# Designing a minibinder for a dinitrogenase iron-molybdenum cofactor biosynthesis domain

The target was a bacterial dinitrogenase iron-molybdenum cofactor biosynthesis domain-containing protein.

Target sequence: MKIAVSSSGETIDHPVDIRFGRAPYFIIVDGDEVEVIKNENIHGAGGVGITTAQMIAEKNVEVVISGNFGPKAFNVLSSAGIKMYSTSGETVSEALESFKKGELKQIDDIYKAPRRFGKGMRGL

Starting minibinder: PSEEEEEEEFHRHLLRLFLAEEGEDGELVELTEEEVERQAEIIPLEEFRREFPTLSRLVRRNFRRERRERGEEGEEQ

In silico complex, binder last:
Amino acid sequence: MKIAVSSSGETIDHPVDIRFGRAPYFIIVDGDEVEVIKNENIHGAGGVGITTAQMIAEKNVEVVISGNFGPKAFNVLSSAGIKMYSTSGETVSEALESFKKGELKQIDDIYKAPRRFGKGMRGL
Amino acid sequence: PSEEEEEEEFHRHLLRLFLAEEGEDGELVELTEEEVERQAEIIPLEEFRREFPTLSRLVRRNFRRERRERGEEGEEQ
């Protein structure tokens, strides 16, 4: 299982960055293998979430751990079959341990009941 | 359901997914059906495969799986 974690730095001892699209690094873990990716998209004008999602998808990632996913990034990752988990206040290594223990929340619940979609209001 | 119909439905799915705009409150504003049809004439399916090859492939795979689970393309018994 290949897992991507948004990171504020280049090592698993750095804090998870709460931003999916603008995190400066991603740490990719596949069993015993660890790869660090610098996110070159953090300086772009708006819409970086989709570009970051494409970058993550290119690594054949099945799971992403971060703090906040923008709604467009969430929809695209979800539609691509990539699972999303949230954490805050942990290092990358701590978040990976929490994930293995089943202690992280999967984010699909927040986006499954959107009464705030523009067209969703028509369902009233 | 032909392969052409599935590809056309997938094209529209990608249009809705990639072209949705974020509103002032950060919510997604979905395209209307008229906007989807209009954009389908402007942005061919191949453009998504060129610009977002990996996401397009993964989205297609998941799109096909979800259709099978709904029974629209269910297996013959």
């Amino acid at each position: 299982m290949k897992i991507a974690v948004s990171s504020s730095g280049e090592t698993i001892d750095h804090p998870v960055d709460i931003r999916f699209g603008r995190a400066p690094y991603f740490i990719i873990v596949d069993g015993d293998e660890v790869e660090v990716i610098k996110n070159e998209n953090i300086h772009g004008a708006g819409g970086v979430g989709i570009t970051t999602a494409q970058m993550i998808a290119e690594k054949n990632v099945e799971v992403v751990i971060s703090g906040n996913f923008g709604p467009k990034a969430f929809n695209v990752l979800s539609s691509a079959g990539i699972k999303m988990y949230s954490t805050s206040g942990e290092t990358v290594s701590e978040a990976l341990e929490s994930f293995k223990k089943g202690e992280l929340k999967q984010i699909d619940d927040i986006y499954k009941a959107p009464r705030r979609f523009g067209k969703g209001m028509r369902g009233l | 359901p032909s392969e052409e119909e599935e590809e056309e439905e997938f094209h529209r799915h990608l249009l809705r997914l990639f072209l949705a705009e974020e509103g002032e409150d950060g919510e997604l504003v979905e395209l209307t059906e008229e906007e989807v049809e209009r954009q389908a004439e402007i942005i061919p399916l191949e453009e998504f495969r060129r610009e977002f090859p990996t996401l397009s492939r993964l989205v297609r795979r998941n799109f096909r799986r979800e259709r099978r689970e709904r029974g629209e393309e269910g297996e013959e018994q």

All structures, and all judgments of whether a change strengthened, weakened or maintained binding, came from computation rather than measurement.

## Around the target's Lys72 and Gln54

The first mutant was Ala20Met/Glu30Phe, in the binder's loops. Ala20 had made a backbone hydrogen bond with target Lys72, and Glu30 had grazed target Phe117. The pair was predicted to be neutral, and the starting design was kept. In a shifted pose, Met20 lay against target Pro71 and Lys72 without the hydrogen bond, while Phe30 found no lasting partner. Contacts gained and lost across the interface may have roughly cancelled.

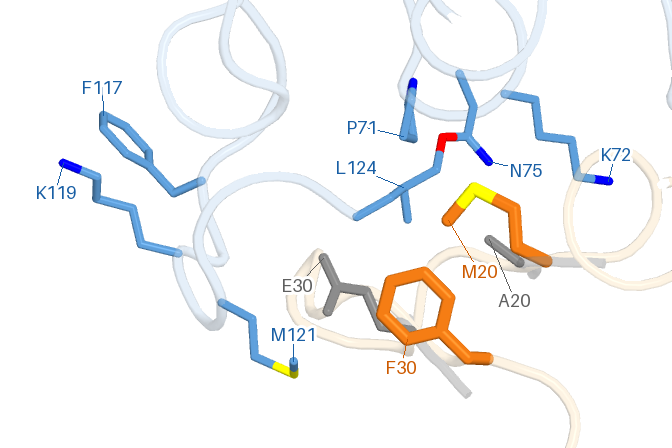
Ala20Met/Glu30Phe near target Pro71, Lys72 and Phe117, with old side chains in gray, new ones in orange and target residues in blue. Only one of the repeated predictions is pictured each time, with dashes for its possible hydrogen bonds; a bond that most other predictions lack is treated as absent in the text.

In Phe52Ile/Leu58His, the binder's loop residue Phe52 had rested on target Ile50 and Gln54, and Leu58, in helix 4, on target Ala80. The result was a large predicted loss. Both new side chains kept those partners, but the pose moved and binder Leu28 left target Asn75. Isoleucine may have covered less surface than the ring, or polar histidine may have suited alanine's methyl group poorly.

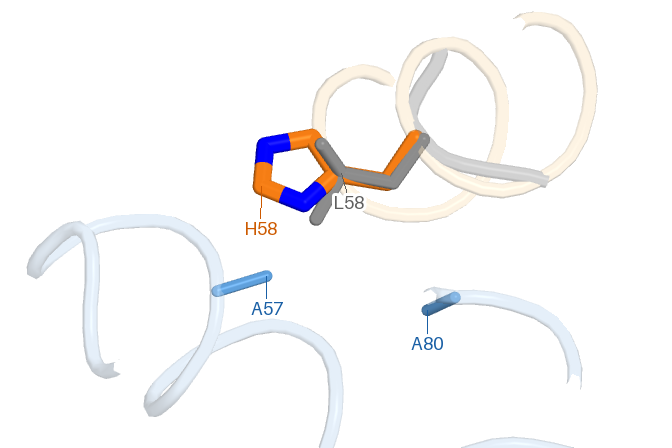
Leu58His beside target Ala57 and Ala80, with the old binder overlaid on the new pose.

Leu28Glu/Val59Thr altered the binder's strand 2, where Leu28 had lain across target Pro71, Lys72 and Asn75, and helix 4, where Val59 had met target Ser79 and Ala80. This mutant ranked far lower and could not be placed reliably on the target. Both replacements put polar groups at packing sites, where shedding water was probably costly.

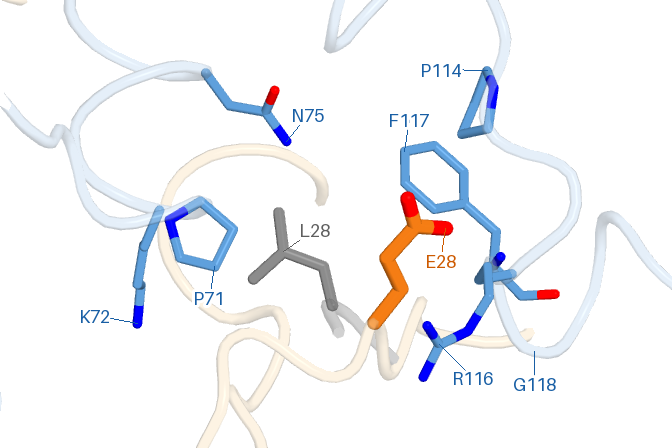
Leu28Glu overlaid on the earlier pose, near target Pro71, Lys72 and Asn75.

Ala20Glu/Phe52Gln revisited the binder's backbone link to target Lys72 and its ring against target Ile50 and Gln54. The predicted effect was strongly negative, and the binding arrangement became uncertain. Glutamine was plausibly a poor cover for nonpolar Ile50, although the glutamate could also have contributed.

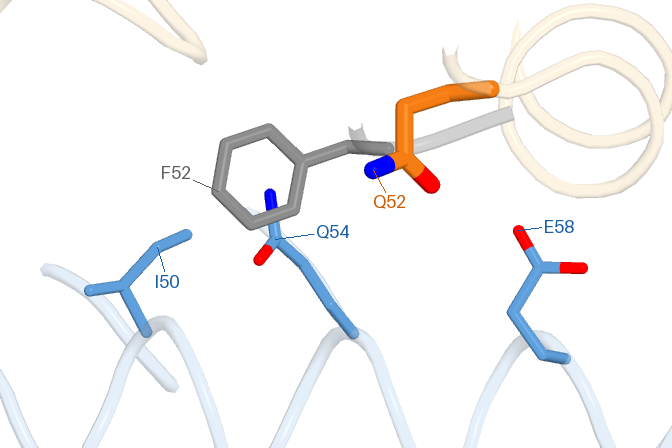
Phe52Gln with target Ile50, Gln54 and Glu58.

## Helix 1 and the rim of the interface

Leu17Ile/Leu19His/Gly26Arg changed the binder's helix 1 and strand 2. Leu17 had nestled against target Asn75, Val76 and Ser79, whereas Leu19 and Gly26 had only brushed target Lys72 and Pro71, respectively. The combination was expected to hurt greatly, and no dependable model of the complex emerged. Isoleucine branches closer to the backbone than leucine and may have fitted the site badly, though losing glycine's flexibility was another possible cause.

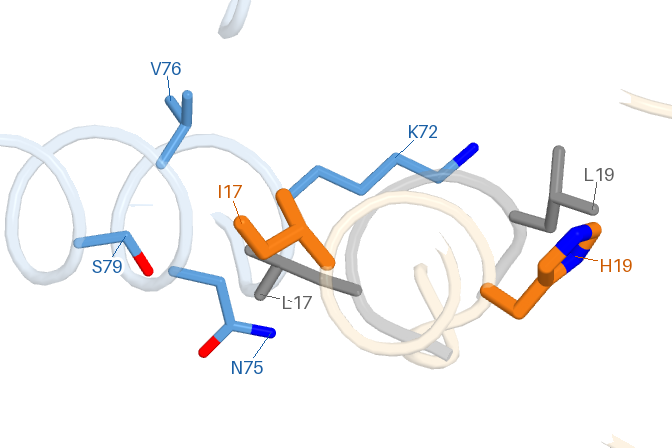
Leu17Ile/Leu19His beside target Lys72, Asn75, Val76 and Ser79.

Leu19Val/Pro53Ala/Arg57Leu involved more peripheral binder residues. Leu19 had skimmed target Lys72, Pro53 had skimmed target Gln54, and Arg57 had no regular partner. The mutant ranked lower. Val19 lost its faint contact, Ala53 kept its own, and Leu57 made none. Binder Leu17 and Leu28 also separated from target Val76 and Asn75, respectively, suggesting that residues at the rim helped position their neighbors.

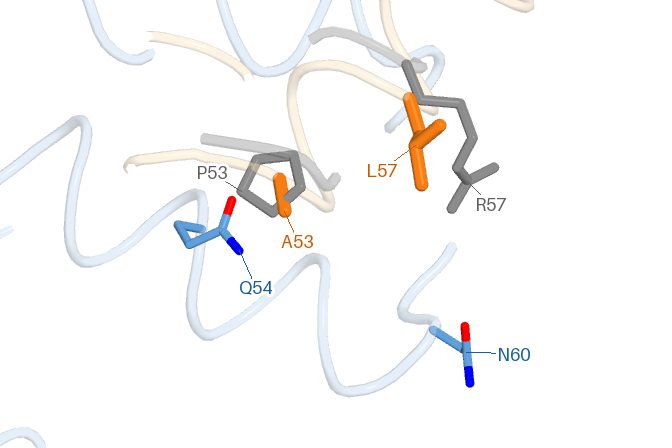
Pro53Ala/Arg57Leu near target Gln54 and Asn60.

Next came Leu19Glu/Glu30Met/Asn62Leu. The binder's Leu19 and Glu30 had only fringe contacts, with target Lys72 and Phe117, but Asn62 in helix 4 had leaned on target Ser79 and hydrogen-bonded to its backbone. A large loss was predicted, with no trustworthy pose. Leucine's side chain cannot form that bond, which offered one explanation.

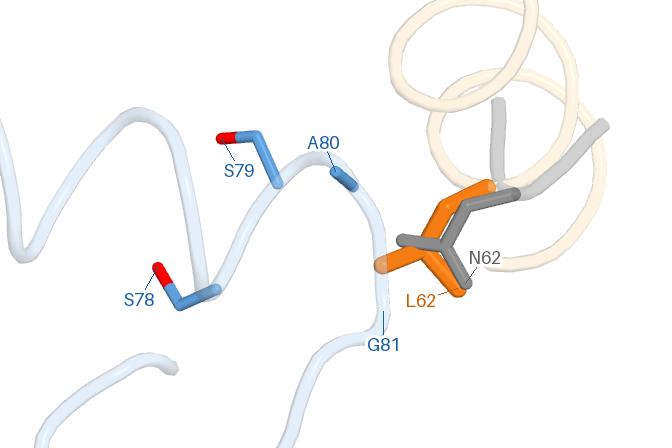
Asn62Leu beside target Ser78, Ser79, Ala80 and Gly81.

Gly23Gln/Glu27Arg lay in the binder's two strands. Gly23 had no persistent target contact, and Glu27 had just reached target Arg116. This pair was predicted to be beneficial and became the best design so far. Neither new residue engaged the target steadily, so contacts did not explain the gain. Replacing a flexible glycine may have steadied strand 1.

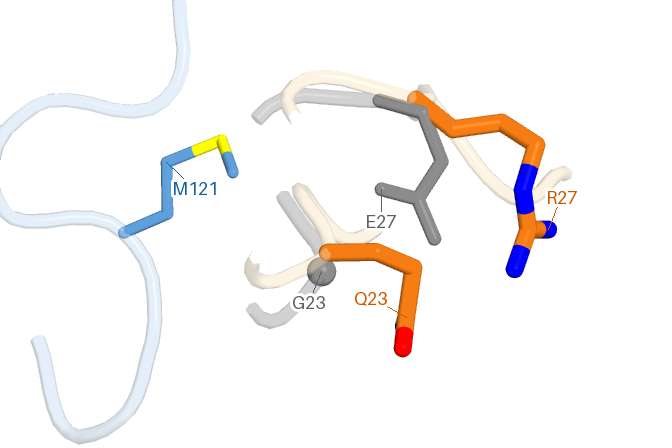
Gly23Gln/Glu27Arg near target Met121, with the old binder overlaid on the new pose.

Pro1Ser/His13Phe was built on that design. The binder's terminal Pro1 had stayed clear of the target, and His13, in helix 1, had lightly touched target Ser79. The mutant ranked higher, and both replacements were carried forward. Ser1 remained unengaged and Phe13 still only grazed Ser79. A less polar ring may have suited this edge, but its effect was not separated from the serine's.

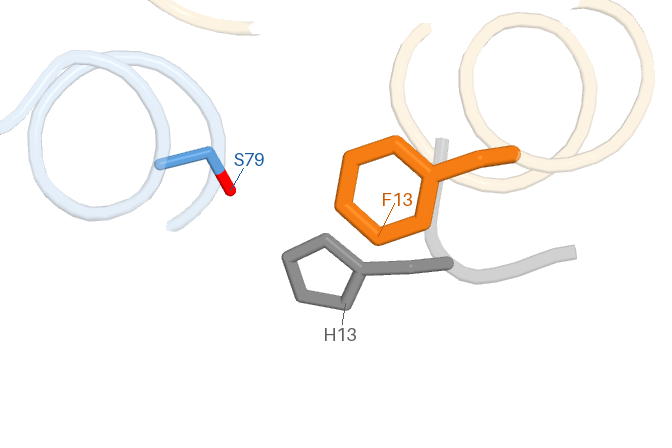
His13Phe next to target Ser79.

## Helix 4 and the binder's outer surface

Phe52Arg/Leu58Ile/Asn62Leu replaced the binder residues that had covered target Ile50 and Gln54, met target Ala80, and bonded to the backbone of target Ser79, respectively. It ranked far below the best design so far, and its placement was unresolved. Putting a charge beside Ile50, reshaping the Ala80 contact and removing a hydrogen bond could each have carried a cost.

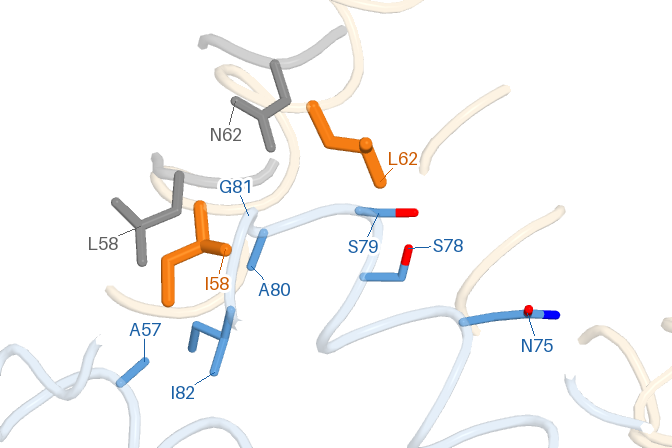
Leu58Ile/Asn62Leu overlaid on the earlier pose, near target Ser79, Ala80 and Ile82.

Thr54Ser/Leu55Phe changed neighbors in the binder's helix 4. Both had hydrogen-bonded to target Gln54. Thr54 had also rested against target Ala57 and Glu58, while Leu55 had sat among target Ala53, Gln54, Ala57 and Val76. The replacements were predicted to be highly deleterious, and no convincing complex was found. Serine kept the hydroxyl but lacked threonine's methyl group, and phenylalanine was probably too bulky for the leucine's site.

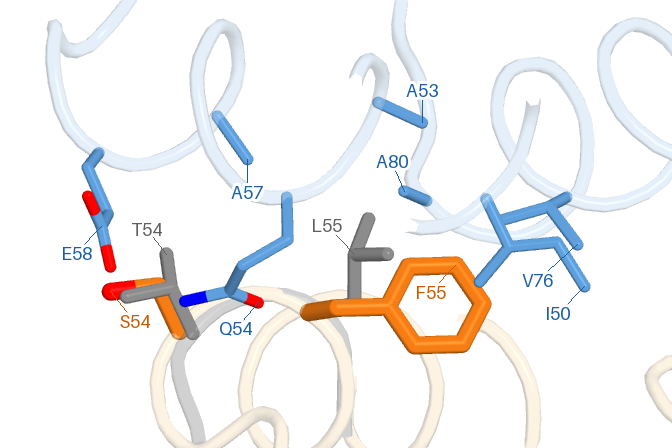
Thr54Ser/Leu55Phe overlaid on the earlier pose, among target Ala53, Gln54, Ala57, Glu58 and Val76.

Glu8Arg/Val29Arg/Glu47Ser affected the binder's helix 1, strand 2 and helix 3, at positions with no sustained target contact. It gave a predicted gain and took over as the best design so far. The new residues made no steady contacts either, leaving the cause open. They did make an acidic binder less negative, which might have eased repulsion within its own fold.

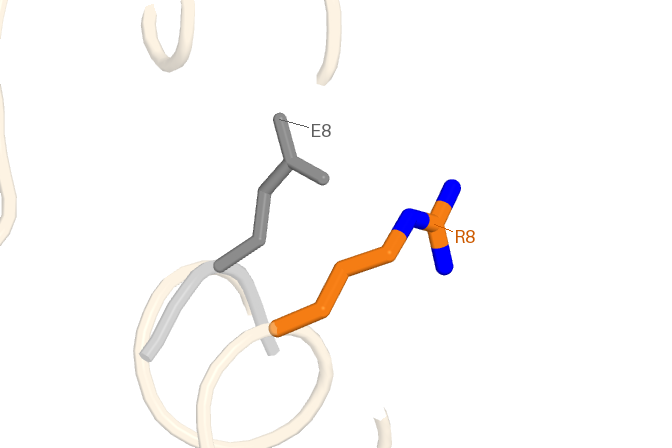
Glu8Arg, with no target residue near enough to be drawn.

In Phe13Asp/Glu24Arg/Leu55Phe, the binder's Phe13 had by now settled against target Ser79, loop residue Glu24 had no stable partner, and Leu55 still lay among target Ala53, Gln54, Ala57 and Val76. The predicted effect was sharply negative, with no reliable pose. Phe55 had now appeared in two mutants with large predicted losses, consistent with crowding, although exchanging the ring at 13 for a charge may also have mattered.

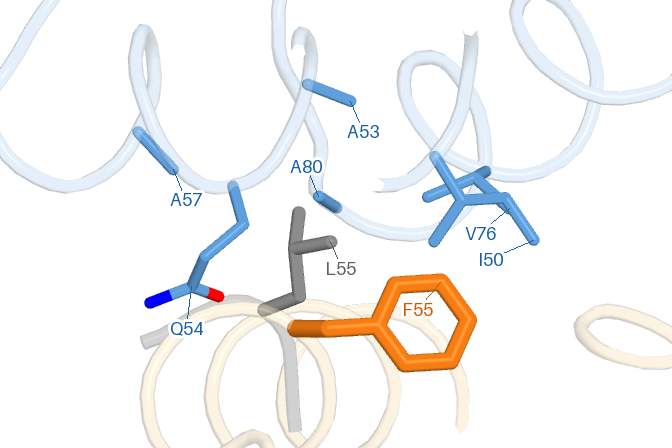
Leu55Phe overlaid on the earlier pose, among target Ile50, Ala53, Ala57 and Val76.

## Along the target's helices, from Ile50 to Ala80

Leu17Tyr/Thr54Ile exchanged the binder leucine that had touched target Asn75, Val76 and Ser79, and the threonine that had bonded to target Gln54 beside Ala57 and Glu58. These replacements were expected to hurt substantially, and the model no longer placed the binder with confidence. Tyrosine may have overfilled a site shaped for leucine, while isoleucine had no hydroxyl to offer Gln54.

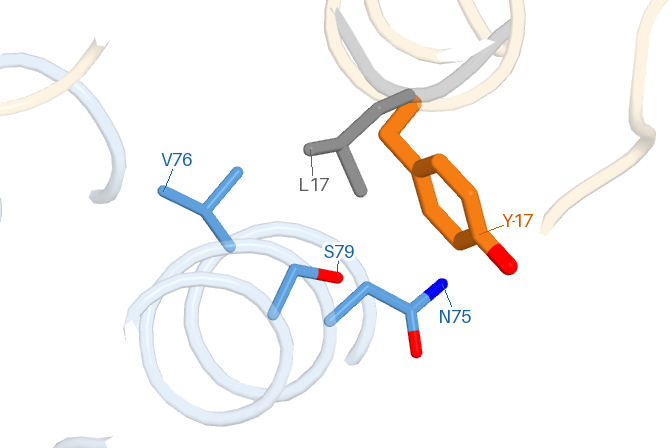
Leu17Tyr overlaid on the earlier pose, beside target Asn75, Val76 and Ser79.

Phe13Leu/Phe18Thr removed both aromatic rings at these helix 1 positions of the binder. Phe13 had lain against target Ser79, and Phe18 had covered target Ile50 while its backbone bonded to target Lys72. The mutant ranked lower. Thr18 kept both interactions, but Leu13 no longer held onto Ser79, the pose shifted, and binder Leu17 lost target Val76. The smaller side chains probably seated the helix less snugly.

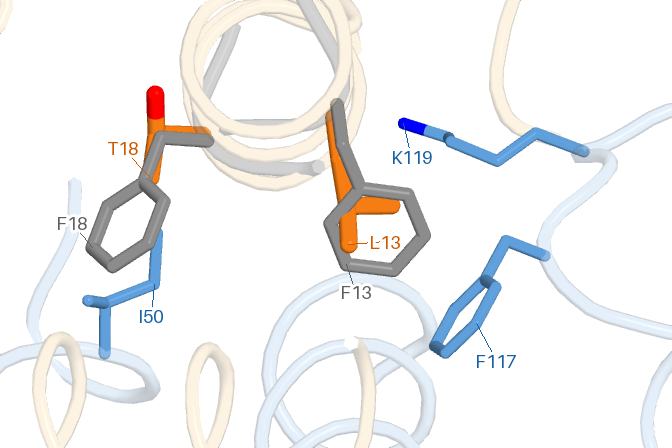
Phe13Leu/Phe18Thr near target Ile50, Phe117 and Lys119, with the old binder overlaid on the new pose.

Phe18Arg/Leu58Lys put positive charges where the binder's Phe18 had engaged target Ile50 and Lys72, and Leu58 had met target Ala80. A loss was predicted. Arg18 gave up both partners and hydrogen-bonded to target Gln54. Lys58 lay against target Asn60, Ala80 and Ile82, and bonded to Asn60 and the backbone of Val61. As the pose shifted, binder Phe52 left target Ile50, and binder Thr54 switched its hydrogen bonding from target Gln54 to Glu58. The new polar interactions apparently did not repay the loss of nonpolar cover on Ile50.

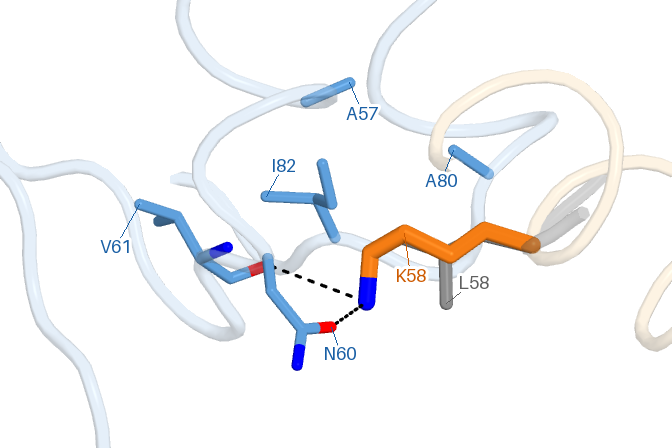
Leu58Lys near target Asn60, Val61, Ala80 and Ile82, with the old binder overlaid on the new pose.

Ala20Leu/Phe52Leu/Asn62Ser altered the binder's backbone partner for target Lys72, its ring on target Ile50 and Gln54, and its hydrogen bond to the backbone of target Ser79. It ranked much lower, and its pose could not be established. Since methionine at 20 had been tolerated in an earlier pair, the smaller Leu52 and shorter Ser62 seemed likelier causes, though neither was tested alone.

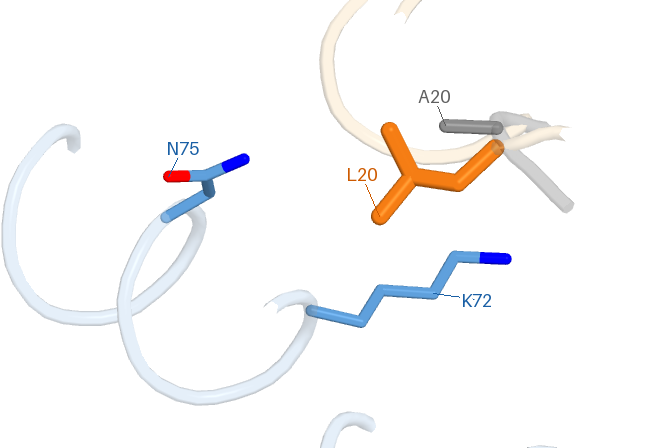
Ala20Leu overlaid on the earlier pose, near target Lys72 and Asn75.

In Phe13Lys/Gly26Pro/Asn62Tyr, the binder's Phe13 and Asn62 had both engaged target Ser79, and Gly26 had by this stage formed a backbone hydrogen bond with target Arg115. The predicted loss was large, and no arrangement was credible. Proline restricts the backbone and lacks an amide hydrogen, so it may have distorted strand 2, while lysine and tyrosine could have disturbed the fit around Ser79.

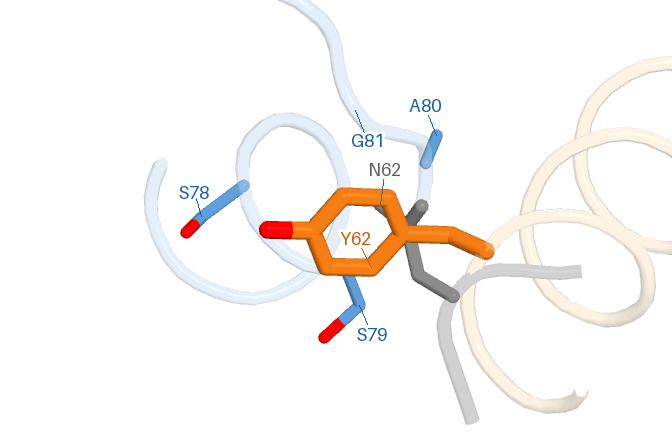
Asn62Tyr beside target Ser78, Ser79, Ala80 and Gly81.

## What this target wants from a binder

The best design overall carried Pro1Ser/Glu8Arg/His13Phe/Gly23Gln/Glu27Arg/Val29Arg/Glu47Ser. It ranked far higher than the start, and its interface was predicted with confidence.

Final sequence: SSEEEEEREFHRFLLRLFLAEEQEDGRLRELTEEEVERQAEIIPLESFRREFPTLSRLVRRNFRRERRERGEEGEEQ

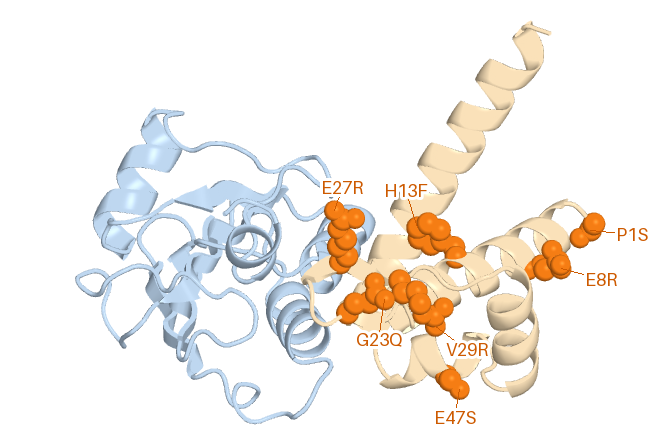
The whole final complex, with the target in pale blue, the binder in pale orange and side chains that differ from the start as orange spheres.

The predictions favored nonpolar side chains of particular shapes against the target's helices. Binder Phe18 and Phe52 covered target Ile50. Binder Leu55 fitted among target Ala53, Ala57 and Val76, and Leu17 against target Asn75, Val76 and Ser79. Binder Leu58 and Val59 met target Ala80, Leu28 met target Pro71 and Lys72, and Phe13 lay at the edge on target Ser79.

They also favored keeping the polar links around that packing: binder Thr54 to target Gln54, binder Asn62 to the backbone of target Ser79, and backbone hydrogen bonds from binder Phe18 and Ala20 to target Lys72 and from Gly26 to target Arg115.

The changes to avoid, according to the predictions, were polar or charged residues at the packing sites, rings at binder positions 17 and 55, smaller side chains at 52, and loss of Thr54, Asn62 or Gly26. Because replacements always came in groups, each of these preferences remained an inference. The predicted gains came from keeping the central contacts and varying residues at the rim or away from the target.